A binder for this site on the DUF952 domain-containing protein from Hyphomicrobiales had to cover a chemically mixed surface. Exposed strands offered backbone groups for hydrogen bonding, a tryptophan and small hydrophobic residues offered packing, and arginines and histidines lay close by. The problem was to cover the nonpolar patches without stranding polar groups that water would otherwise satisfy. All structures and binding effects here were computed, not measured.

Target sequence: MTGDVYKILPRDIWQAFSTEGELRLHGVDARDGFVHLSAADQLQETLQLHFAGHDNLVVAAFAVDGLGEGLRWEASRNGVAFPHYYGVLGMAQVTAHFDISHGPAGHVLPDALTQRIA

Starting binder, a 63-residue minibinder: SPFAFLTDEQLEYAIDVASDLMNEPGLGRNPAFREFAQALFREGYERRRAAARALGLPDYDEY

Folding the sequences together gives this model.
Amino acid sequence: MTGDVYKILPRDIWQAFSTEGELRLHGVDARDGFVHLSAADQLQETLQLHFAGHDNLVVAAFAVDGLGEGLRWEASRNGVAFPHYYGVLGMAQVTAHFDISHGPAGHVLPDALTQRIA
Amino acid sequence: SPFAFLTDEQLEYAIDVASDLMNEPGLGRNPAFREFAQALFREGYERRRAAARALGLPDYDEY
């Protein structure tokens, strides 16, 4: 769905985000000073490249319209522009979330998410 | 490159505008515009990458 962008989170970070109401910068987000997000057609490759072998993941969806001026499209991996958010994501901005299972061939996306990003 | 006629300054301006339009429901949801915008972003990346390689700087990764 081209009107949404996605954040891949370990479940413990998702739970903290849910409790605190705002997403703290962690890992590469803290290093770079913005939240790394994925467009629908970027989500599966990002899972494969950077989350291989990680289970207990949550994918949170955010509407592009709900993020405002802080959302910038900046070229990164292989010259492809990815959505970067220069601001603090709030739980109120989450439009949906999806639990990601891990099968023998890697991450298995629930049907609801697969249909969204198709 | 189809963008070779743009100076670096003109290209950066076009990239900034394209980034804003990616956030708009009209053009930002249009697949042809998204493909065009990605080509523009890639041109900027390639020019910056060429400059960085001349200085020995590393490439950036996405997560």
């Amino acid at each position: 769905m081209t009107g949404d962008v996605y954040k891949i989170l370990p479940r413990d970070i998702w739970q903290a985000f849910s409790t605190e109401g705002e997403l703290r910068l962690h890992g590469v987000d803290a290093r770079d000073g913005f939240v790394h997000l994925s467009a629908a057609d970027q989500l599966q490759e990002t899972l494969q490249l950077h989350f291989a072998g990680h289970d207990n993941l949550v994918v949170a969806a955010f509407a592009v319209d709900g993020l405002g001026e802080g959302l910038r499209w900046e070229a990164s991996r292989n010259g492809v522009a990815f959505p970067h958010y220069y601001g603090v994501l709030g739980m109120a901005q989450v439009t949906a979330h999806f639990d990601i299972s891990h099968g023998p061939a890697g991450h298995v996306l629930p049907d609801a998410l697969t249909q969204r990003i198709a | 490159s189809p963008f070779a006629f743009l100076t670096d300054e003109q290209l950066e301006y076009a990239i900034d505008v394209a980034s804003d339009l990616m956030n708009e429901p009209g053009l930002g949801r249009n697949p042809a515009f998204r493909e065009f915008a990605q080509a523009l972003f890639r041109e900027g990346y390639e020019r910056r990458r060429a400059a960085a390689r001349a200085l020995g700087l590393p490439d950036y990764d996405e997560y």

Binder helix 1 lay against the target strand carrying R72 and W73, helix 3 met the target around G79 and A81, and the C-terminal tail reached toward target H50 and S76. Every edit was made on the binder, in the working design, meaning the best one so far.

## Mutant 1: E62->D

E62->D shortened a tail glutamate that hydrogen-bonded through its backbone to target H50, S76 and R77, also bonded to S76 and H84, and packed on S76, R77 and F82. The edit was predicted to be strongly detrimental to binding. No reliable pose emerged. The charge was unchanged, so lost reach may have mattered in this arrangement of the tail.

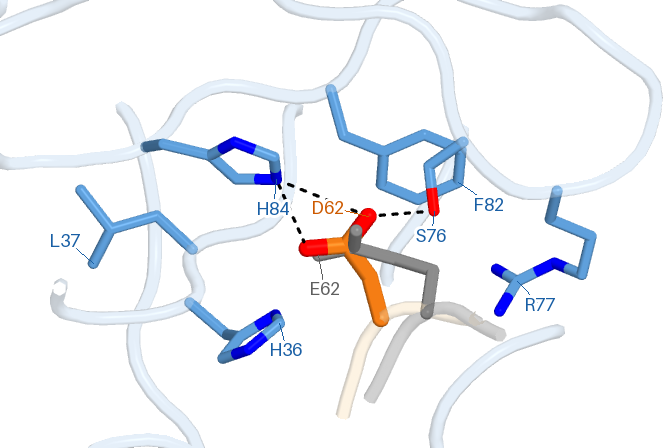
E62->D near target S76, R77, F82 and H84, with the old side chain gray, the new one orange and target residues blue. In every panel, a dashed line is a polar contact in that particular model; the text goes by what most predictions agree on, which may be fewer bonds.

## Mutant 2: N23->I

N23->I replaced a helix 1 asparagine that packed on target V64 and L71 and hydrogen-bonded to W73 and the L71 backbone. Predicted affinity fell far below that of the working design. The complex could not be modelled with confidence. Isoleucine might seem to suit such hydrophobic neighbours, but it could make neither of the amide's hydrogen bonds.

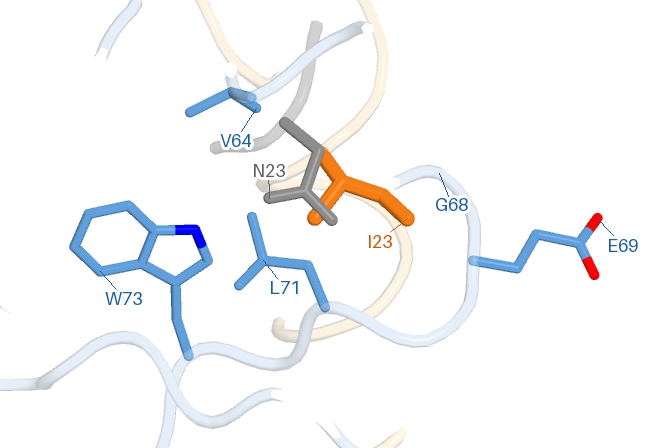
N23->I beside target V64, L71 and W73.

## Mutant 3: F41->W

F41->W enlarged a helix 3 ring that rested on target W73 and A81. With tryptophan in place, the target was predicted to be engaged much more poorly. The binder found no convincing placement, perhaps because the indole was too large for the space between those residues.

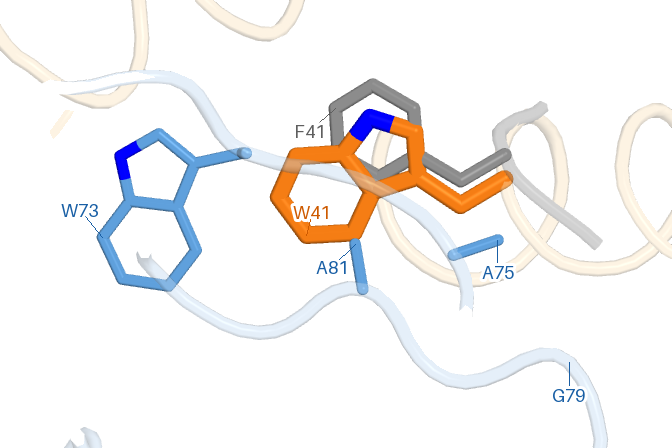
F41->W laid onto the earlier pose, near target W73, A75 and A81.

## Mutant 4: S19->F

S19->F removed a helix 1 hydroxyl that hydrogen-bonded to the backbone of target W73. The modelling marked this edit as very harmful to binding. The pose was left uncertain. A bulky ring so close to the strand probably obstructed the helix, besides giving up the bond.

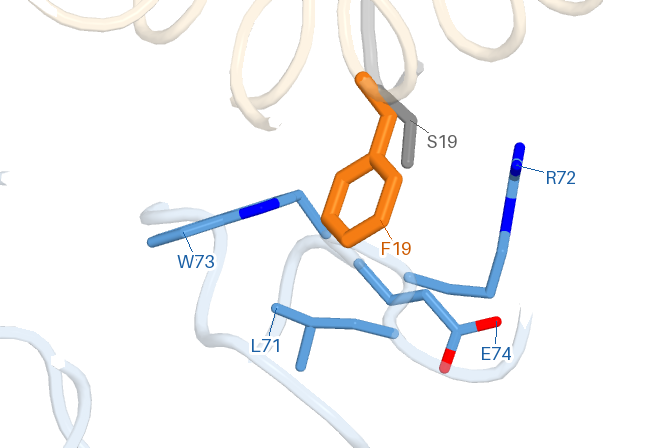
S19->F laid onto the earlier pose, along target L71 to E74.

## Mutant 5: M22->T, R34->K, Y45->Q

M22->T in helix 1 came with R34->K and Y45->Q in helix 3. On the target, the methionine had packed on W73, the arginine on T2, and the tyrosine on A75, N78 and G79. Computed affinity dropped steeply, and no dependable pose remained. Lost packing surface was a plausible cause, though no single edit could be blamed.

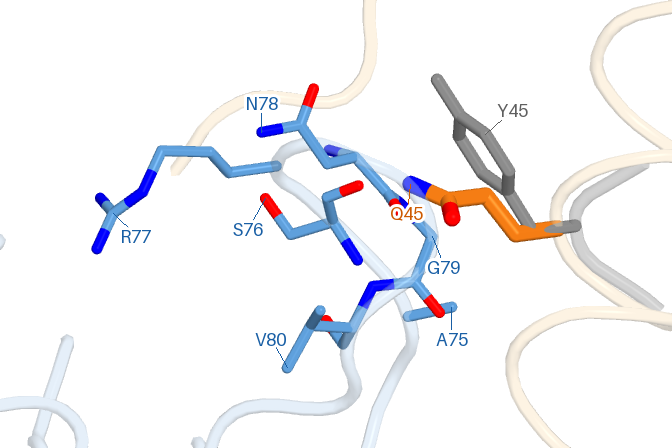
Y45->Q laid onto the earlier pose, near target A75, N78 and G79.

## Mutant 6: Q38->R

Q38->R replaced a helix 3 glutamine that packed on target A81 and hydrogen-bonded to its backbone. This mutant was expected to engage the target far less well than the working design. Its position on the target was unresolved. Arginine, longer and charged, probably could not reproduce the amide's fit against the backbone.

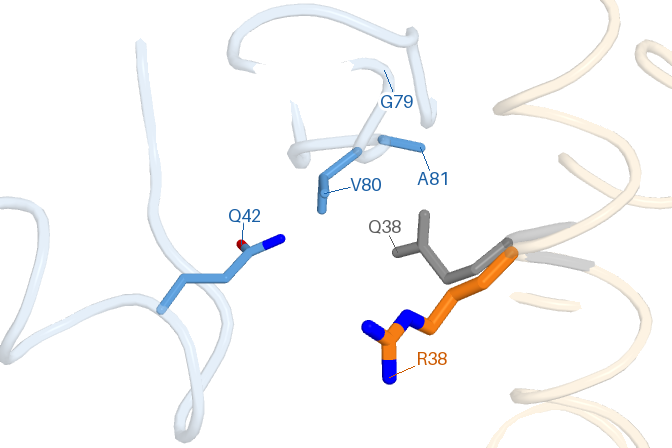
Q38->R laid onto the earlier pose, near target Q42, V80 and A81.

## Mutant 7: N23->V

N23->V put a smaller hydrophobic residue in place of the asparagine bonded to target L71 and W73. The edit was predicted to damage binding severely. Again there was no trustworthy pose. Valine and isoleucine both lack polar side-chain groups and both branch at the beta carbon, so lost hydrogen bonds or awkward shape could explain both results.

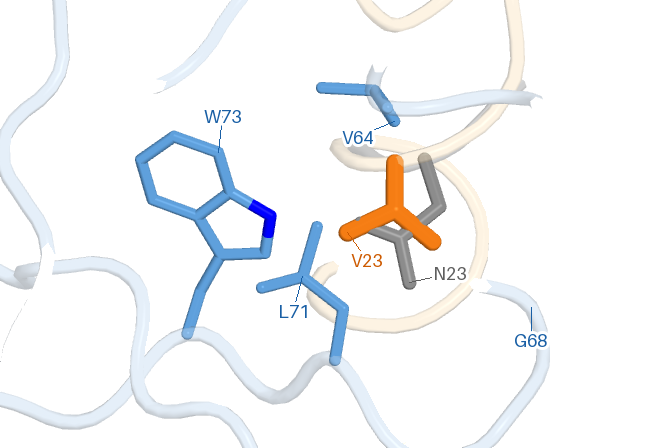
N23->V laid onto the earlier pose, beside target V64, L71 and W73.

## Mutant 8: E35->A

E35->A trimmed a helix 3 glutamate that had no persistent contact with the target. Predicted affinity increased, and this became the working design. The alanine made no steady contact either. Elsewhere, binder R42 gained a hydrogen bond to the target N78 backbone and binder Y63 packed on target H36, while binder E62 lost its backbone bond to target R77. Alanine may have steadied the helix, but the contacts did not establish a cause.

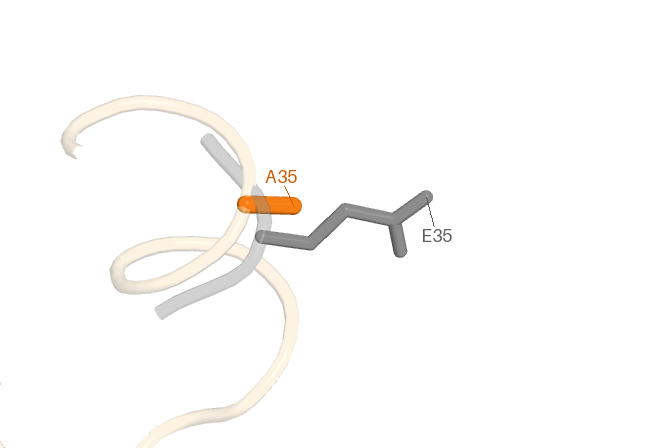
E35->A, with no target residue close enough to be drawn.

## Mutant 9: Y63->A

Y63->A removed the terminal ring, which packed on target V28, H36 and H50. With alanine in place, the modelled binder engaged the target about as well as the working design. The alanine only grazed H50, suggesting that the ring's packing contributed little at this stage. The edit was not carried forward.

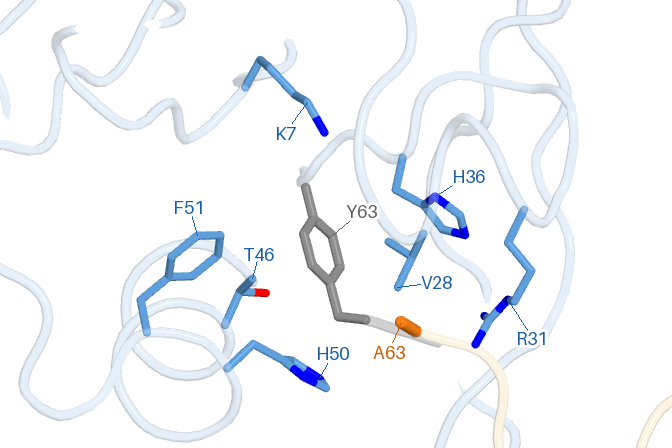
Y63->A near target V28, H36 and H50.

## Mutant 10: S19->I

S19->I exchanged the serine bonded to the target W73 backbone for a branched hydrocarbon. The edit was likely, by the prediction, to be very detrimental. No credible pose was found. As with phenylalanine, added bulk and a missing hydroxyl probably suited the exposed strand poorly.

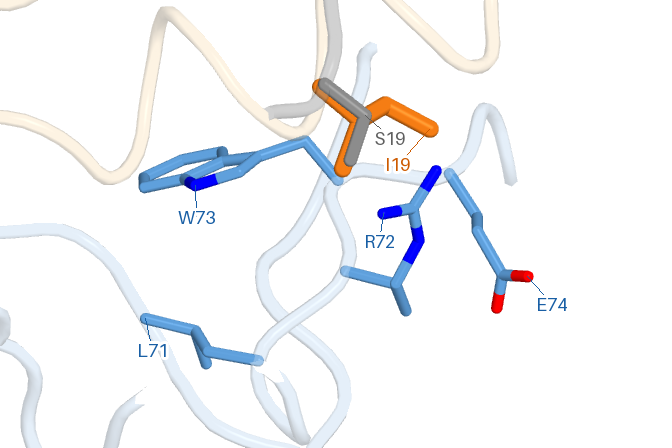
S19->I laid onto the earlier pose, along target L71 to E74.

## Mutant 11: Q38->S, Y45->F, R48->E

Q38->S, Y45->F and R48->E all fell in helix 3. The glutamine had bonded to the target backbone at G79 and A81 and packed on V80, the tyrosine had covered A75, N78 and G79, and the arginine had brushed A75. Predicted affinity decreased sharply, and the pose became unreliable. Serine may have been too short to reach the backbone, but the lost tyrosine hydroxyl or the charge reversal could also have been responsible.

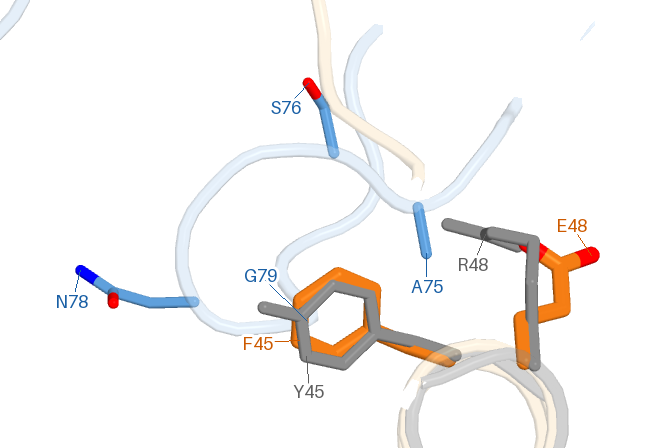
Y45->F and R48->E laid onto the earlier pose, near target A75, N78 and G79.

## Mutant 12: S19->E, M22->F, E62->I

S19->E and M22->F altered the two helix 1 residues that met target W73, by a backbone hydrogen bond and by packing respectively. E62->I replaced a glutamate that by now only skimmed target S76, R77 and H84. With all three in place, predicted engagement was far worse.

Binder E19 bonded to the target A75 backbone but pressed against the like charge of target E74. Binder F22 packed on target W73 and A81, while binder I62 packed on target V28 and H50 and made backbone bonds to H50 and R77. Binder N23 shifted from target V64 and L71 toward R72 and W73. Repulsion and a displaced helix may have outweighed the new packing, though the edits could not be separated.

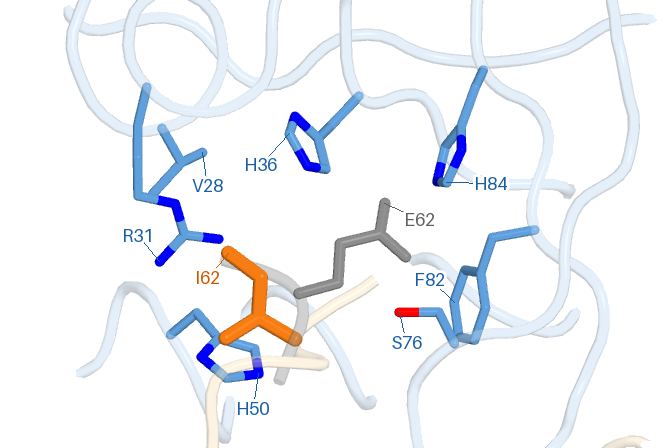
E62->I near target V28, H50 and S76.

## Mutant 13: Q38->R

Q38->R was tried again, now with A35 in the binder and the glutamine bonded to the target backbone at G79 and A81 and packed on V80. It was predicted to be highly detrimental. The arginine formed a salt bridge with target D41 and kept none of those contacts. An exposed ion pair was apparently a poor trade for the backbone bonds.

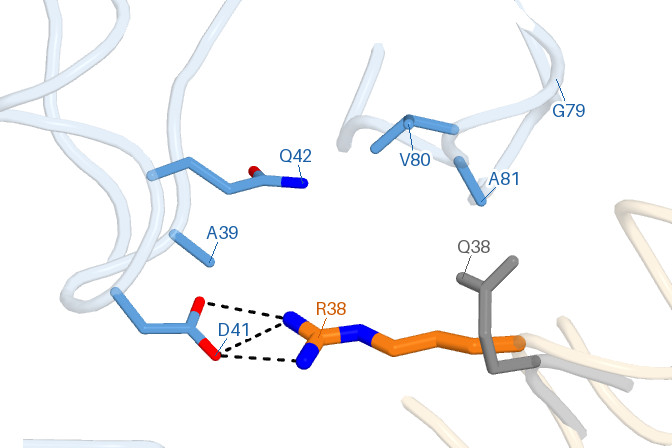
Q38->R near target D41, G79, V80 and A81.

## Mutant 14: M22->Q

M22->Q put a polar side chain of similar length in place of the methionine lying on target W73. Computed affinity was greatly reduced. No pose could be assigned with confidence. An amide probably made a poorer cover for the indole than methionine's nonpolar, polarizable chain.

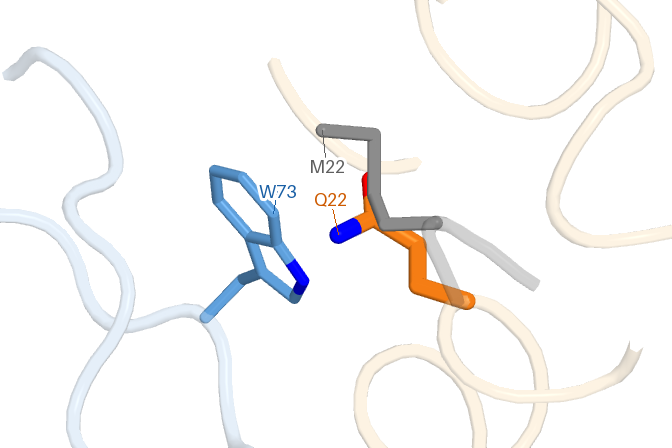
M22->Q next to target W73.

## Mutant 15: E62->D

E62->D was repeated with A35 in the binder, where the glutamate made only glancing contact with target S76, R77 and H84. With aspartate in place, the target was predicted to be engaged better, and this became the working design.

Binder D62 packed on target S76 and R77, binder Y63 gained a backbone bond to R77, and binder R34 packed on target T2. The same edit had fared far worse in mutant 1, which differed only at position 35. Perhaps shortening cost little once the glutamate's bonds had loosened, and let the tail settle closer.

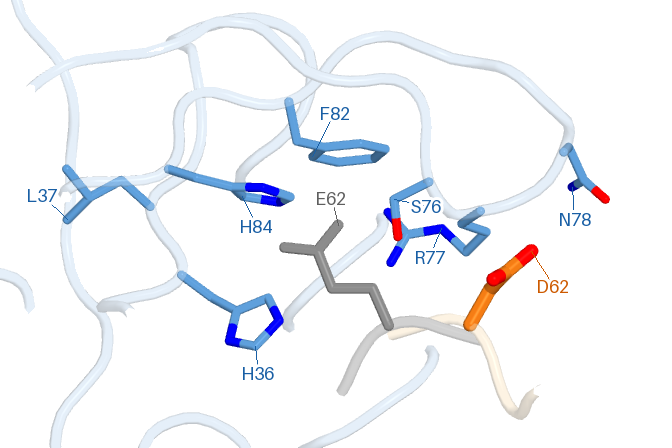
E62->D near target S76, R77, F82 and H84.

## Mutant 16: A32->R, F41->N, A52->R

A32->R and A52->R changed helix 3 alanines with no lasting target contact, while F41->N removed the ring packed on target W73 and A81. Together they were predicted to benefit binding, and all three entered the working design.

Binder N41 hydrogen-bonded to the target A75 backbone and packed on A81; neither arginine made a steady contact. Binder S19 gained packing on target W73, while binder Q38 lost its bond to target G79 and moved its packing from V80 to A81. A compact amide may have suited this backbone better than a ring, but the arginines also changed the binder's net charge, so the credit could not be assigned.

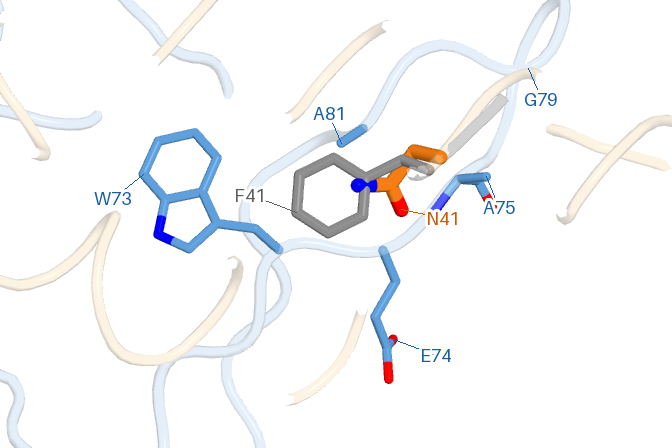
F41->N near target W73, A75 and A81.

## Mutant 17: D62->M

D62->M replaced the aspartate packed on target S76 with a longer, neutral chain. Predicted affinity decreased greatly. The methionine packed on S76 and R77, but binder D61 lost its salt bridge and backbone bond to target R31, and binder Y45 lost contact with target A75. The edit apparently disturbed neighbouring contacts worth more than the added packing.

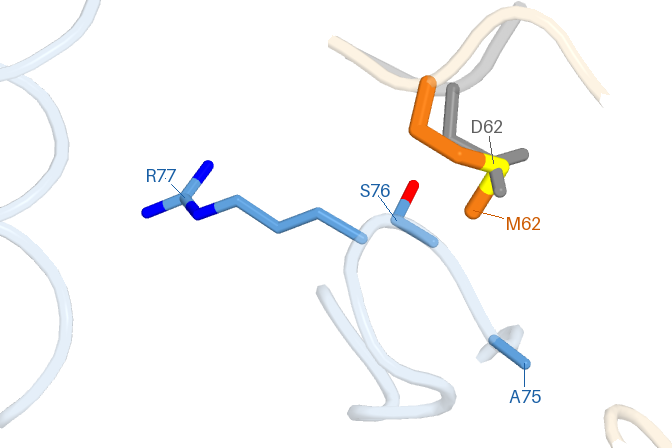
D62->M near target A75, S76 and R77.

## Mutant 18: D62->G

D62->G removed the side chain resting on target S76 altogether. With glycine in place, modelled engagement was much poorer. The glycine scarcely reached S76 and R77. Binder Y63 gained a backbone bond to target S76, but binder D61 lost its backbone bond to target R31 and binder S19 its packing on target W73. Taken with methionine, this suggested that the short acidic side chain helped position the tail.

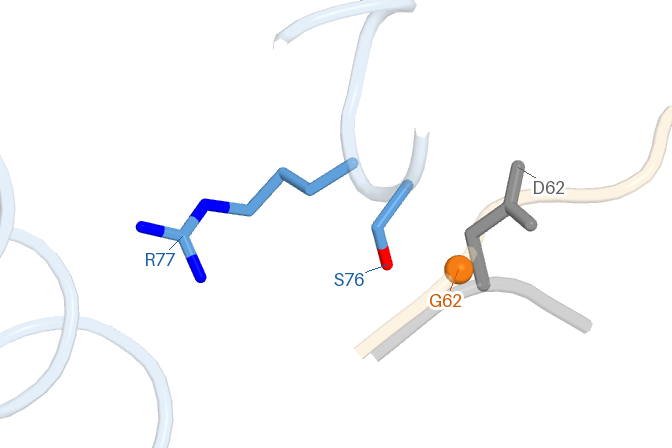
D62->G near target S76 and R77.

## The resulting design

Mutant 16 was the best overall, carrying E35->A, E62->D, A32->R, F41->N and A52->R. It was predicted to bind far better than the starting binder, with a confidently modelled interface.

Its sequence: SPFAFLTDEQLEYAIDVASDLMNEPGLGRNPRFRAFAQALNREGYERRRAARRALGLPDYDDY

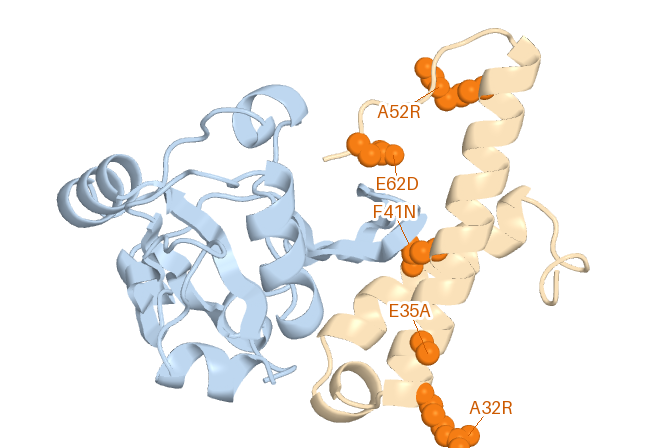
The whole final complex, with the target pale blue, the binder pale orange and side chains that differ from the start as orange spheres.

## What this target wanted

The predictions favored compact polar side chains facing the target's backbone: binder S19 at target W73, N23 at L71, and Q38 at A81. Binder N41 fitted this pattern at target A75, although it was never tested alone. Nonpolar cover came from binder M22 on target W73 and Y45 across target A75, N78 and G79. Binder D16 and D20 formed salt bridges with target R72, but neither was varied.

In the tail, the predictions favored aspartate at binder position 62, though only once A35 was present, with binder D61 paired to target R31. The ring of binder Y63 appeared dispensable when tested.

They disfavored large hydrophobes at binder position 19, branched hydrophobes at 23, glutamine at 22, arginine at 38, tryptophan at 41, and methionine or glycine at 62. An acid next to target E74 was also suspect. Overall, the modelling favored keeping the hydrogen bonds to the target's backbone over exchanging them for extra bulk or a new salt bridge.